Biochemist: The target is a cupin from Gammaproteobacteria: MSKITVPSVTSDGNNPSYFSEKVIELEGTPERMLSAQQQAENFRLRTSEPGYFSDWHTAGDPTLLVVLSGVVEIELRDSSKKVFSKGHMFVAEDYMDEETVTDEQHGHRARVLGFEPLHVLHLKLSVRT

The starting nanobody, numbered sequentially along the chain, is: QVQLQESGGGSVQPGGSLTLSCAASGYTYSDTIMGWFRQAPGKENEGVAAILSSSGYPTYADSVKGRFTISRDNAKDTVYLRMNSLKPEDTAIYYCASIPFRRSGSGRYIYWGQGTQVTVSS

Predicted starting complex, target first:
């Protein structure tokens, strides 16, 4: 049984955002392995220039991000970091519980690095209820 | 006033090595992108390498990967470009440039040095 591991930025609503992984099982023959079908709400394309800085925030709705070009660094409150570039993808799904929000403990921040524009597919997976 | 000063350019034979330096003055950067660009005669300006000042994360153009190494000395606000296995195609004026992180902006490198010539020929 084959699998693909996708990095994620997640939370449990009351605790700080943390890096984790989504494991996607693949089934089929060695020539053709597929995951189960995944539902999605919508998508949009995003571009950002080098030096763009998005300060502390959460994803809100779970979103699959696929980096088409450029380089982005994601940083968490504990100073841990991951860098994503062309061909990488990750899921951003952290959120804050509105009744218990502390801005200093939640979220991630993003930096666009390098000298080429960041182009990303934002695939919204679901709407949080 | 922000100023960037390149040094270390010169002439070398193919296969040779050079190291360029870029010293920043007039401000202290704790979180910026510092980069090298080059312009050959008759060609457009192109990015070569960039480095994140805080983590040292490097980015390279495909044409120089494996041959060039960018690094930074945080204490001196200085960025280096070590160029190995130089080819005639690397002949150009090399410019140091920088951009501080901001929530909005054009994405253009804002501060530029005056350039240093690198010539690779037999």
């Amino acid at each position: 049984m084959s699998k693909i591991t996708v990095p994620s930025v997640t939370s449990d609503g009351n605790n700080p955002s943390y890096f984790s992984e989504k494991v996607i099982e693949l089934e089929g023959t060695p020539e053709r392995m597929l995951s189960a079908q995944q539902q999605a709400e919508n998508f949009r394309l995003r571009t950002s220039e080098p030096g763009y800085f998005s300060d502390w925030h959460t994803a809100g709705d779970p979103t699959l991000l696929v980096v088409l070009s450029g380089v982005v660094e994601i940083e968490l409150r504990d100073s841990s970091k991951k860098v994503f570039s062309k061909g990488h993808m990750f899921v951003a799904e952290d959120y804050m519980d509105e009744e218990t929000v502390t801005d200093e403990q939640h979220g991630h921040r993003a930096r666009v690095l390098g000298f080429e524009p960041l182009h990303v597919l934002h695939l919204k997976l679901s709407v949080r209820t | 006033q922000v100023q960037l000063q390149e040094s270390g350019g010169g002439s070398v034979q193919p296969g040779g090595s050079l190291t360029l330096s870029c010293a920043a003055s007039g401000y202290t950067y704790s979180d910026t992108i510092m980069g090298w660009f080059r312009q050959a005669p008759g060609k457009e300006n192109e990015g070569v390498a960039a480095i994140l000042s805080s983590s040292g994360y490097p980015t390279y153009a495909d044409s120089v990967k494996g041959r060039f190494t960018i690094s930074r000395d945080n204490a001196k606000d200085t960025v280096y470009l070590r160029m190995n296995s130089l080819k005639p195609e690397d002949t150009a004026i090399y410019y140091c440039a920088s951009i501080p992180f901001r929530r909005s902006g054009s994405g253009r490198y804002i501060y530029w040095g005056q350039g240093t010539q690198v010539t690779v020929s037999s």

Structural biologist: Every structure and binding outcome here is predicted, and none is measured.

Biochemist: The binder's F101, in CDR3, rests against the target's G51, F53, R111 and L113. What happens to binding with F101E?

Structural biologist: It is predicted to stay roughly unchanged, so we keep the starting design. Glutamate makes no lasting contact, but the binder's G105 gains a backbone hydrogen bond to target F53, which may compensate for losing the ring.

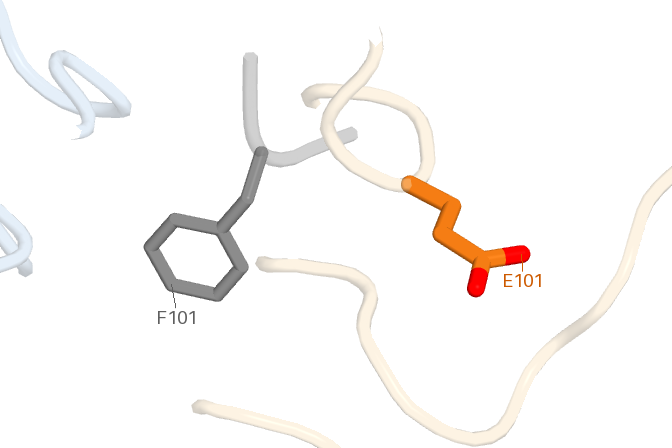
The F101E site with the old binder overlaid on the new pose, old side chain gray and new orange, with no target residue (blue in these close-ups) near enough to draw. In every panel, a dashed line is a polar contact in that particular model; the discussion ignores those that don't recur across predictions.

Biochemist: In CDR2, T59 touches the target's G114 and F115. In CDR3, I99 touches target G51, and R102 pairs its backbone with G51 and F53. Is T59E/I99V/R102V likely to be harmful?

Structural biologist: No, it is predicted to help, and becomes the incumbent. E59 additionally reaches target V71, V99 adds P50, and V102 keeps the backbone pairing. Broader packing may explain the gain, but this step cannot separate the swaps.

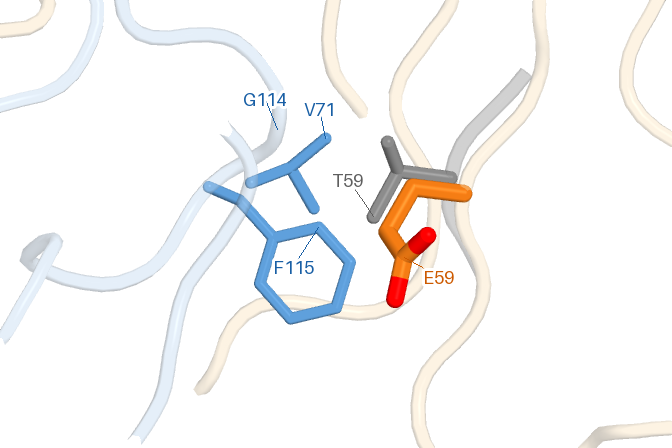
T59E beside target V71, G114 and F115.

Biochemist: A50 in CDR2 sits against the target's G114, and R103 in CDR3 forms a salt bridge with its D55. Does A50K/R103H gain or lose affinity?

Structural biologist: Predicted affinity falls sharply, and no reliable pose emerges. Lysine may be too long for alanine's space, and mostly neutral histidine is a poor partner for aspartate. Either could be responsible.

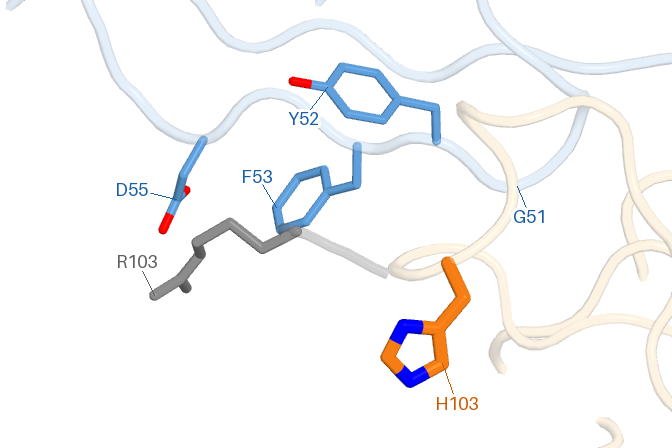
R103H overlaid on the earlier pose, near target G51, Y52, F53 and D55.

Biochemist: The binder's V102 hydrogen-bonds through its backbone to target G51 and F53. Is binding preserved, improved or reduced by V102Y?

Structural biologist: Greatly reduced in the prediction. Y102 has no stable contact, and the binder's S104 and G105 bond to the target's backbone instead. The loop seems to shift in this setting, costing the binder's I33 and V99 their contact with target P50.

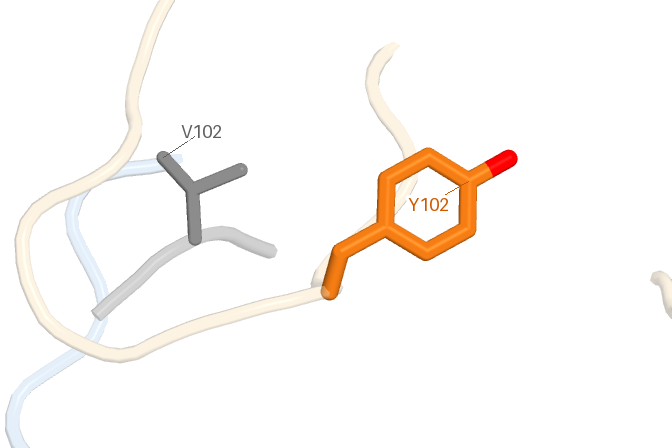
The V102Y site, with the old binder overlaid on the new pose and no target residue within drawing range.

Biochemist: What happens with E59T/V102Y? E59 lies against the target's V71, G114 and F115, while V102 supplies that backbone pairing.

Structural biologist: Modelled binding gets weaker. Y102 keeps the pairing this time, so tyrosine can fit. However, T59 no longer reaches target V71 and V99 loses P50, and that thinner packing may be the cost.

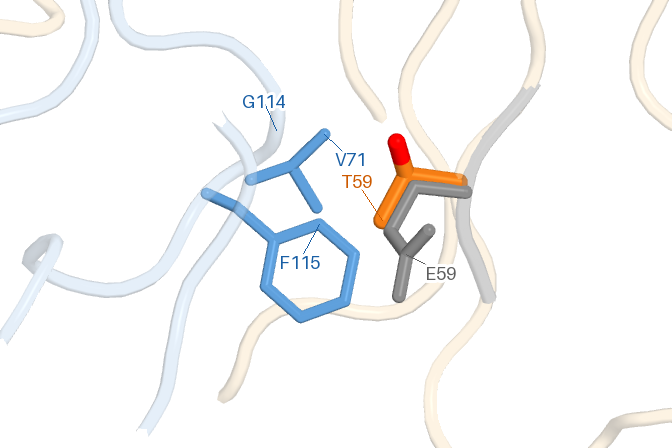
E59T with target V71, G114 and F115.

Biochemist: L52 in CDR2 touches the target's R111 and L113, and V102 still pairs with its G51 and F53. Is L52T/V102Y likely to hurt?

Structural biologist: No, it is predicted to be neutral, and the incumbent stays. T52 keeps only L113, Y102 just grazes F53, and the binder's R103 loses its salt bridge. New hydrogen bonds, including one from binder S55 to target E73, may offset those losses.

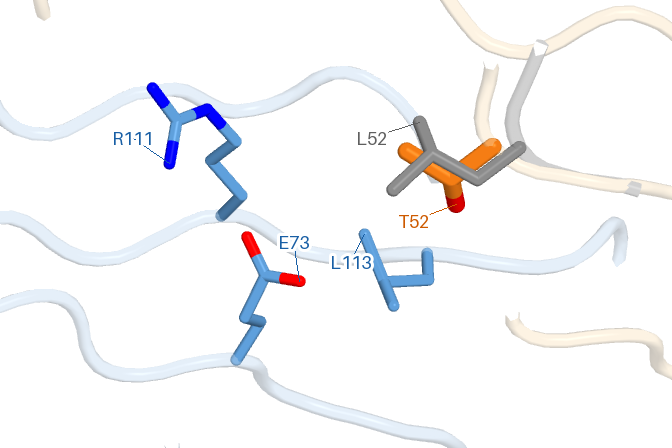
L52T near target E73, R111 and L113.

Biochemist: The binder's V99 contacts target P50 and G51. Does restoring isoleucine with V99I gain or lose affinity?

Structural biologist: It gains predicted affinity and is carried forward, leaving T59E/R102V as the changes from the start. I99 itself only brushes those residues, so its own contacts do not explain this. It may position CDR3 better: V102 now meets target Y52 and S104 bonds to the backbone of F53, although the binder's Y109 lets go of G114 and F115.

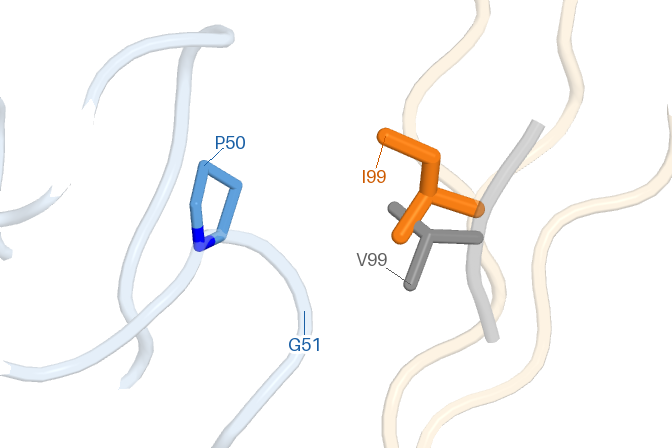
V99I next to target P50 and G51.

Biochemist: I33 in CDR1 touches the target's P50 and L113, Y57 in CDR2 covers its V71 and V83, and V102 meets its G51, Y52 and F53. How does binding fare with I33H/Y57L/V102T?

Structural biologist: It is greatly reduced in the model, with no dependable pose. Histidine and threonine bring polarity to nonpolar contacts, and leucine lacks tyrosine's broad face. The blame cannot be assigned to one swap.

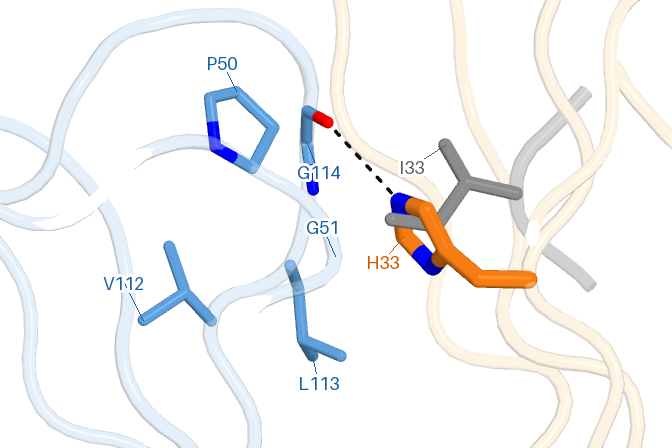
I33H with target P50, G51, V112, L113 and G114.

Biochemist: What happens with E59T alone, given E59's contacts with target V71, G114 and F115?

Structural biologist: Predicted binding becomes much weaker. Threonine keeps G114 and F115 but again misses V71, and V102 loses its backbone bond to target G51. This isolates position 59 and suggests that glutamate's reach matters, since none of its target partners is charged.

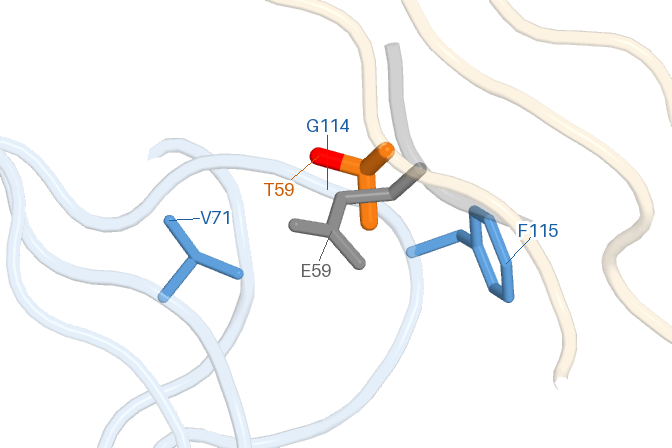
E59T alongside target V71, G114 and F115.

Biochemist: I33 lies against the target's P50 and L113, and S104 in CDR3 bonds to the backbone of its F53. Is I33L/S104Q likely to be harmful?

Structural biologist: Yes, it is expected to be very harmful. L33 keeps L113 but loses P50, while Q104 trades F53 for target S54 and the backbone of D55. Leucine's different branching or glutamine's extra length could each disturb the fit.

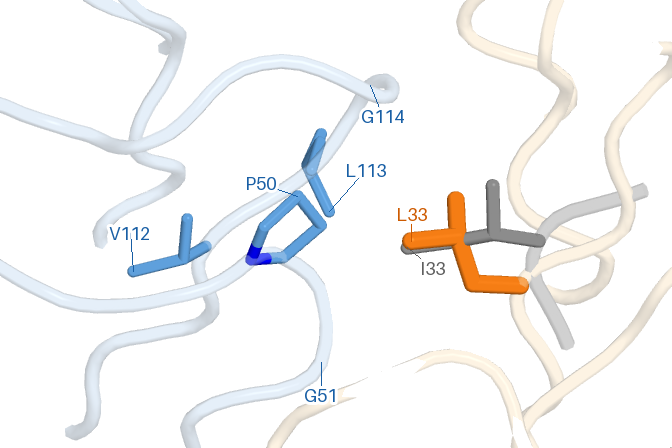
I33L near target P50, G51, V112, L113 and G114.

Biochemist: F101 sits among the target's G51, F53, R111 and L113. Does F101W gain or lose affinity?

Structural biologist: It suffers a large predicted loss, and the model finds no convincing pose. Since glutamate was tolerated in the starting design, the likely problem is bulk: the loop may cope with losing this ring more easily than with enlarging it.

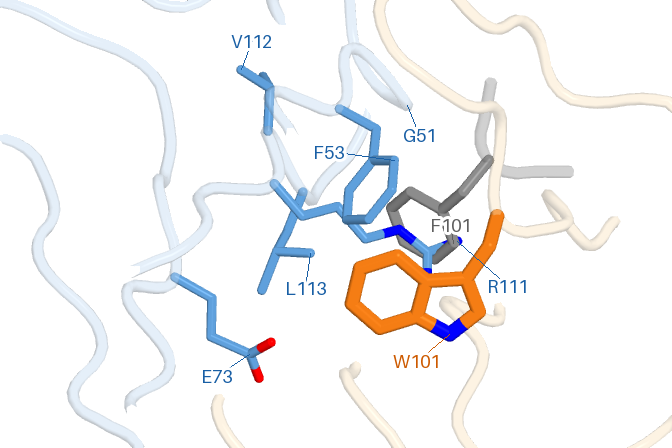
F101W amid target G51, F53, E73, R111, V112 and L113.

Biochemist: R108 in CDR3 forms a salt bridge with the target's E49 and hydrogen-bonds to its P50 backbone and Y52. Does R108K preserve, improve or reduce binding?

Structural biologist: It reduces computed binding. Lysine holds no consistent contact, and the binder's F101, V102 and S104 lose contacts too. Charge alone seems insufficient, perhaps because arginine's flat guanidinium group can bond in several directions at once.

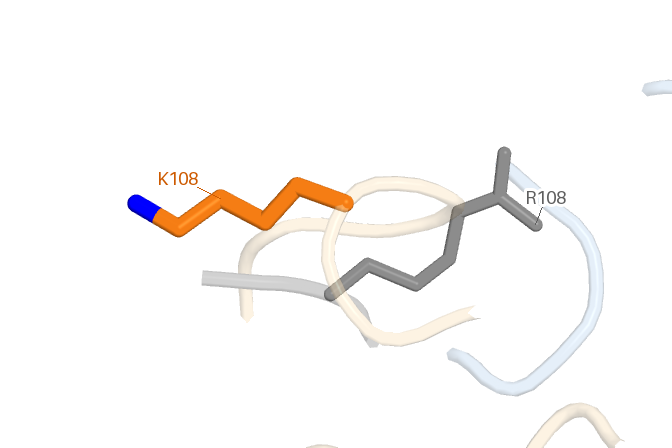
The R108K site, with the old binder overlaid on the new pose and no target residue close enough to show.

Biochemist: What happens with I33V/Y57W/R103A? I33 touches target P50 and L113, Y57 touches V71 and V83, and R103 lies on F53 while pairing with D55.

Structural biologist: Binding is predicted to weaken greatly, leaving no trustworthy pose. Alanine cannot make the salt bridge, valine offers less packing surface, and tryptophan may crowd the target's valines. Their separate effects are unknown.

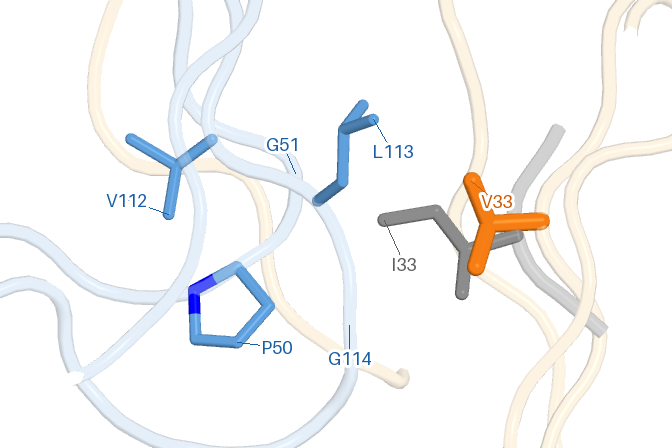
I33V overlaid on the earlier pose, near target P50, G51, V112, L113 and G114.

Biochemist: L52 now touches only the target's L113, and V102 pairs with its G51 and F53 while touching Y52. Is L52P/V102Y likely to do harm?

Structural biologist: No, it is predicted to be beneficial, and becomes the incumbent. P52 retains L113, while Y102 keeps the pairing and rests on G51 and Y52. The binder's S54 and S55 gain hydrogen bonds to target E73, though S104 loses its bonds to F53. Proline may shape CDR2 favorably, but neither swap is isolated here. Tyrosine's value seems to depend on its surroundings, which now also include I99.

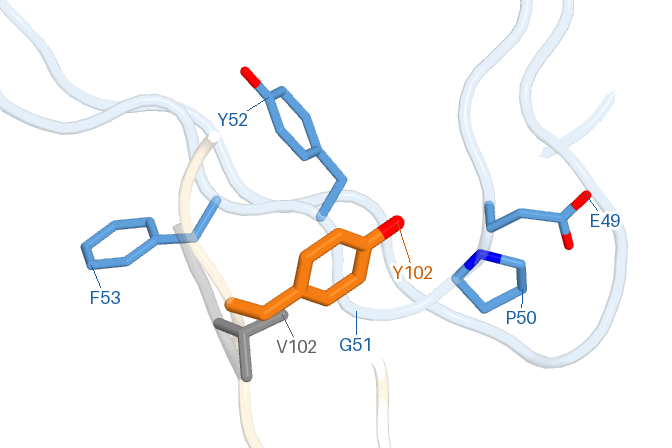
V102Y with target E49, P50, G51, Y52 and F53.

Biochemist: D31 in CDR1 forms a salt bridge with the target's R111, and R108 contacts its E49 and the backbone of P50. Does D31N/R108L gain or lose affinity?

Structural biologist: It loses heavily in the prediction, without a credible pose. Both swaps remove a charge facing an opposite one, and leucine's side chain cannot hydrogen-bond. Either loss could matter.

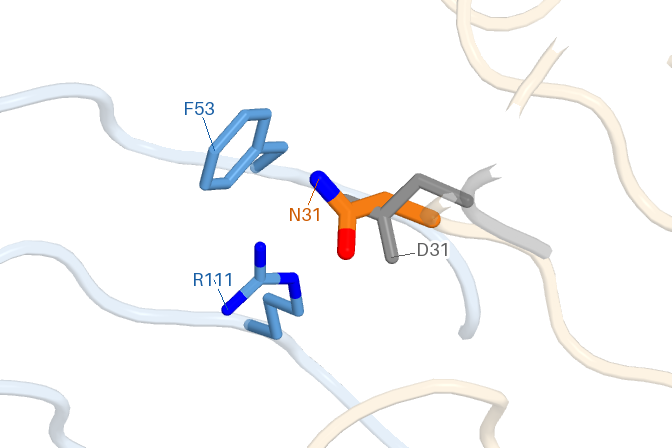
D31N overlaid on the earlier pose, near target F53 and R111.

Biochemist: Which design is best overall?

Structural biologist: The one carrying L52P/T59E/R102Y, which is predicted to bind far better than the start, with a confidently modelled interface: QVQLQESGGGSVQPGGSLTLSCAASGYTYSDTIMGWFRQAPGKENEGVAAIPSSSGYPEYADSVKGRFTISRDNAKDTVYLRMNSLKPEDTAIYYCASIPFYRSGSGRYIYWGQGTQVTVSS

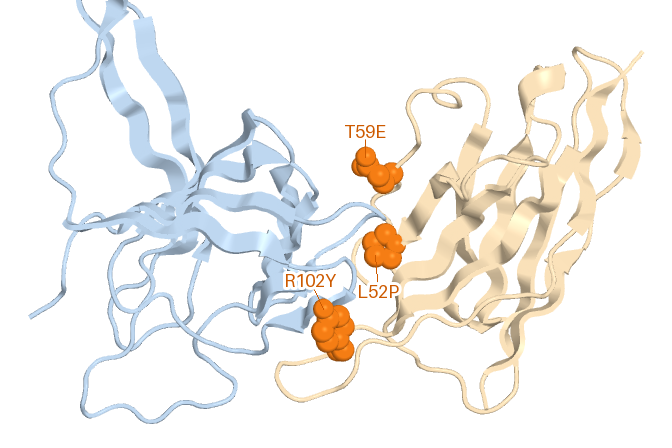
The final complex, target pale blue and binder pale orange, with side chains that differ from the start as orange spheres.

Biochemist: What does this target want from a binder?

Structural biologist: The predictions favor CDR3 pairing its backbone with target G51 and F53 through position 102, where valine serves and tyrosine suits some settings, notably alongside P52 and I99. They favor nonpolar cover from the binder's I33, P52 and F101 over L113, Y57 over V71 and V83, and framework F37 over F115, with small A50 against G114 and glutamate over threonine at 59. Around that, the binder's D31, R103 and R108 complement target R111, D55 and E49, while its S54 and S55 bond to E73.

The clearest things to avoid are tryptophan at 101, lysine at 108, and threonine at 59. Changing the binder's D31, I33, A50, Y57, R103 or S104 also looks risky, though that evidence comes only from combined swaps.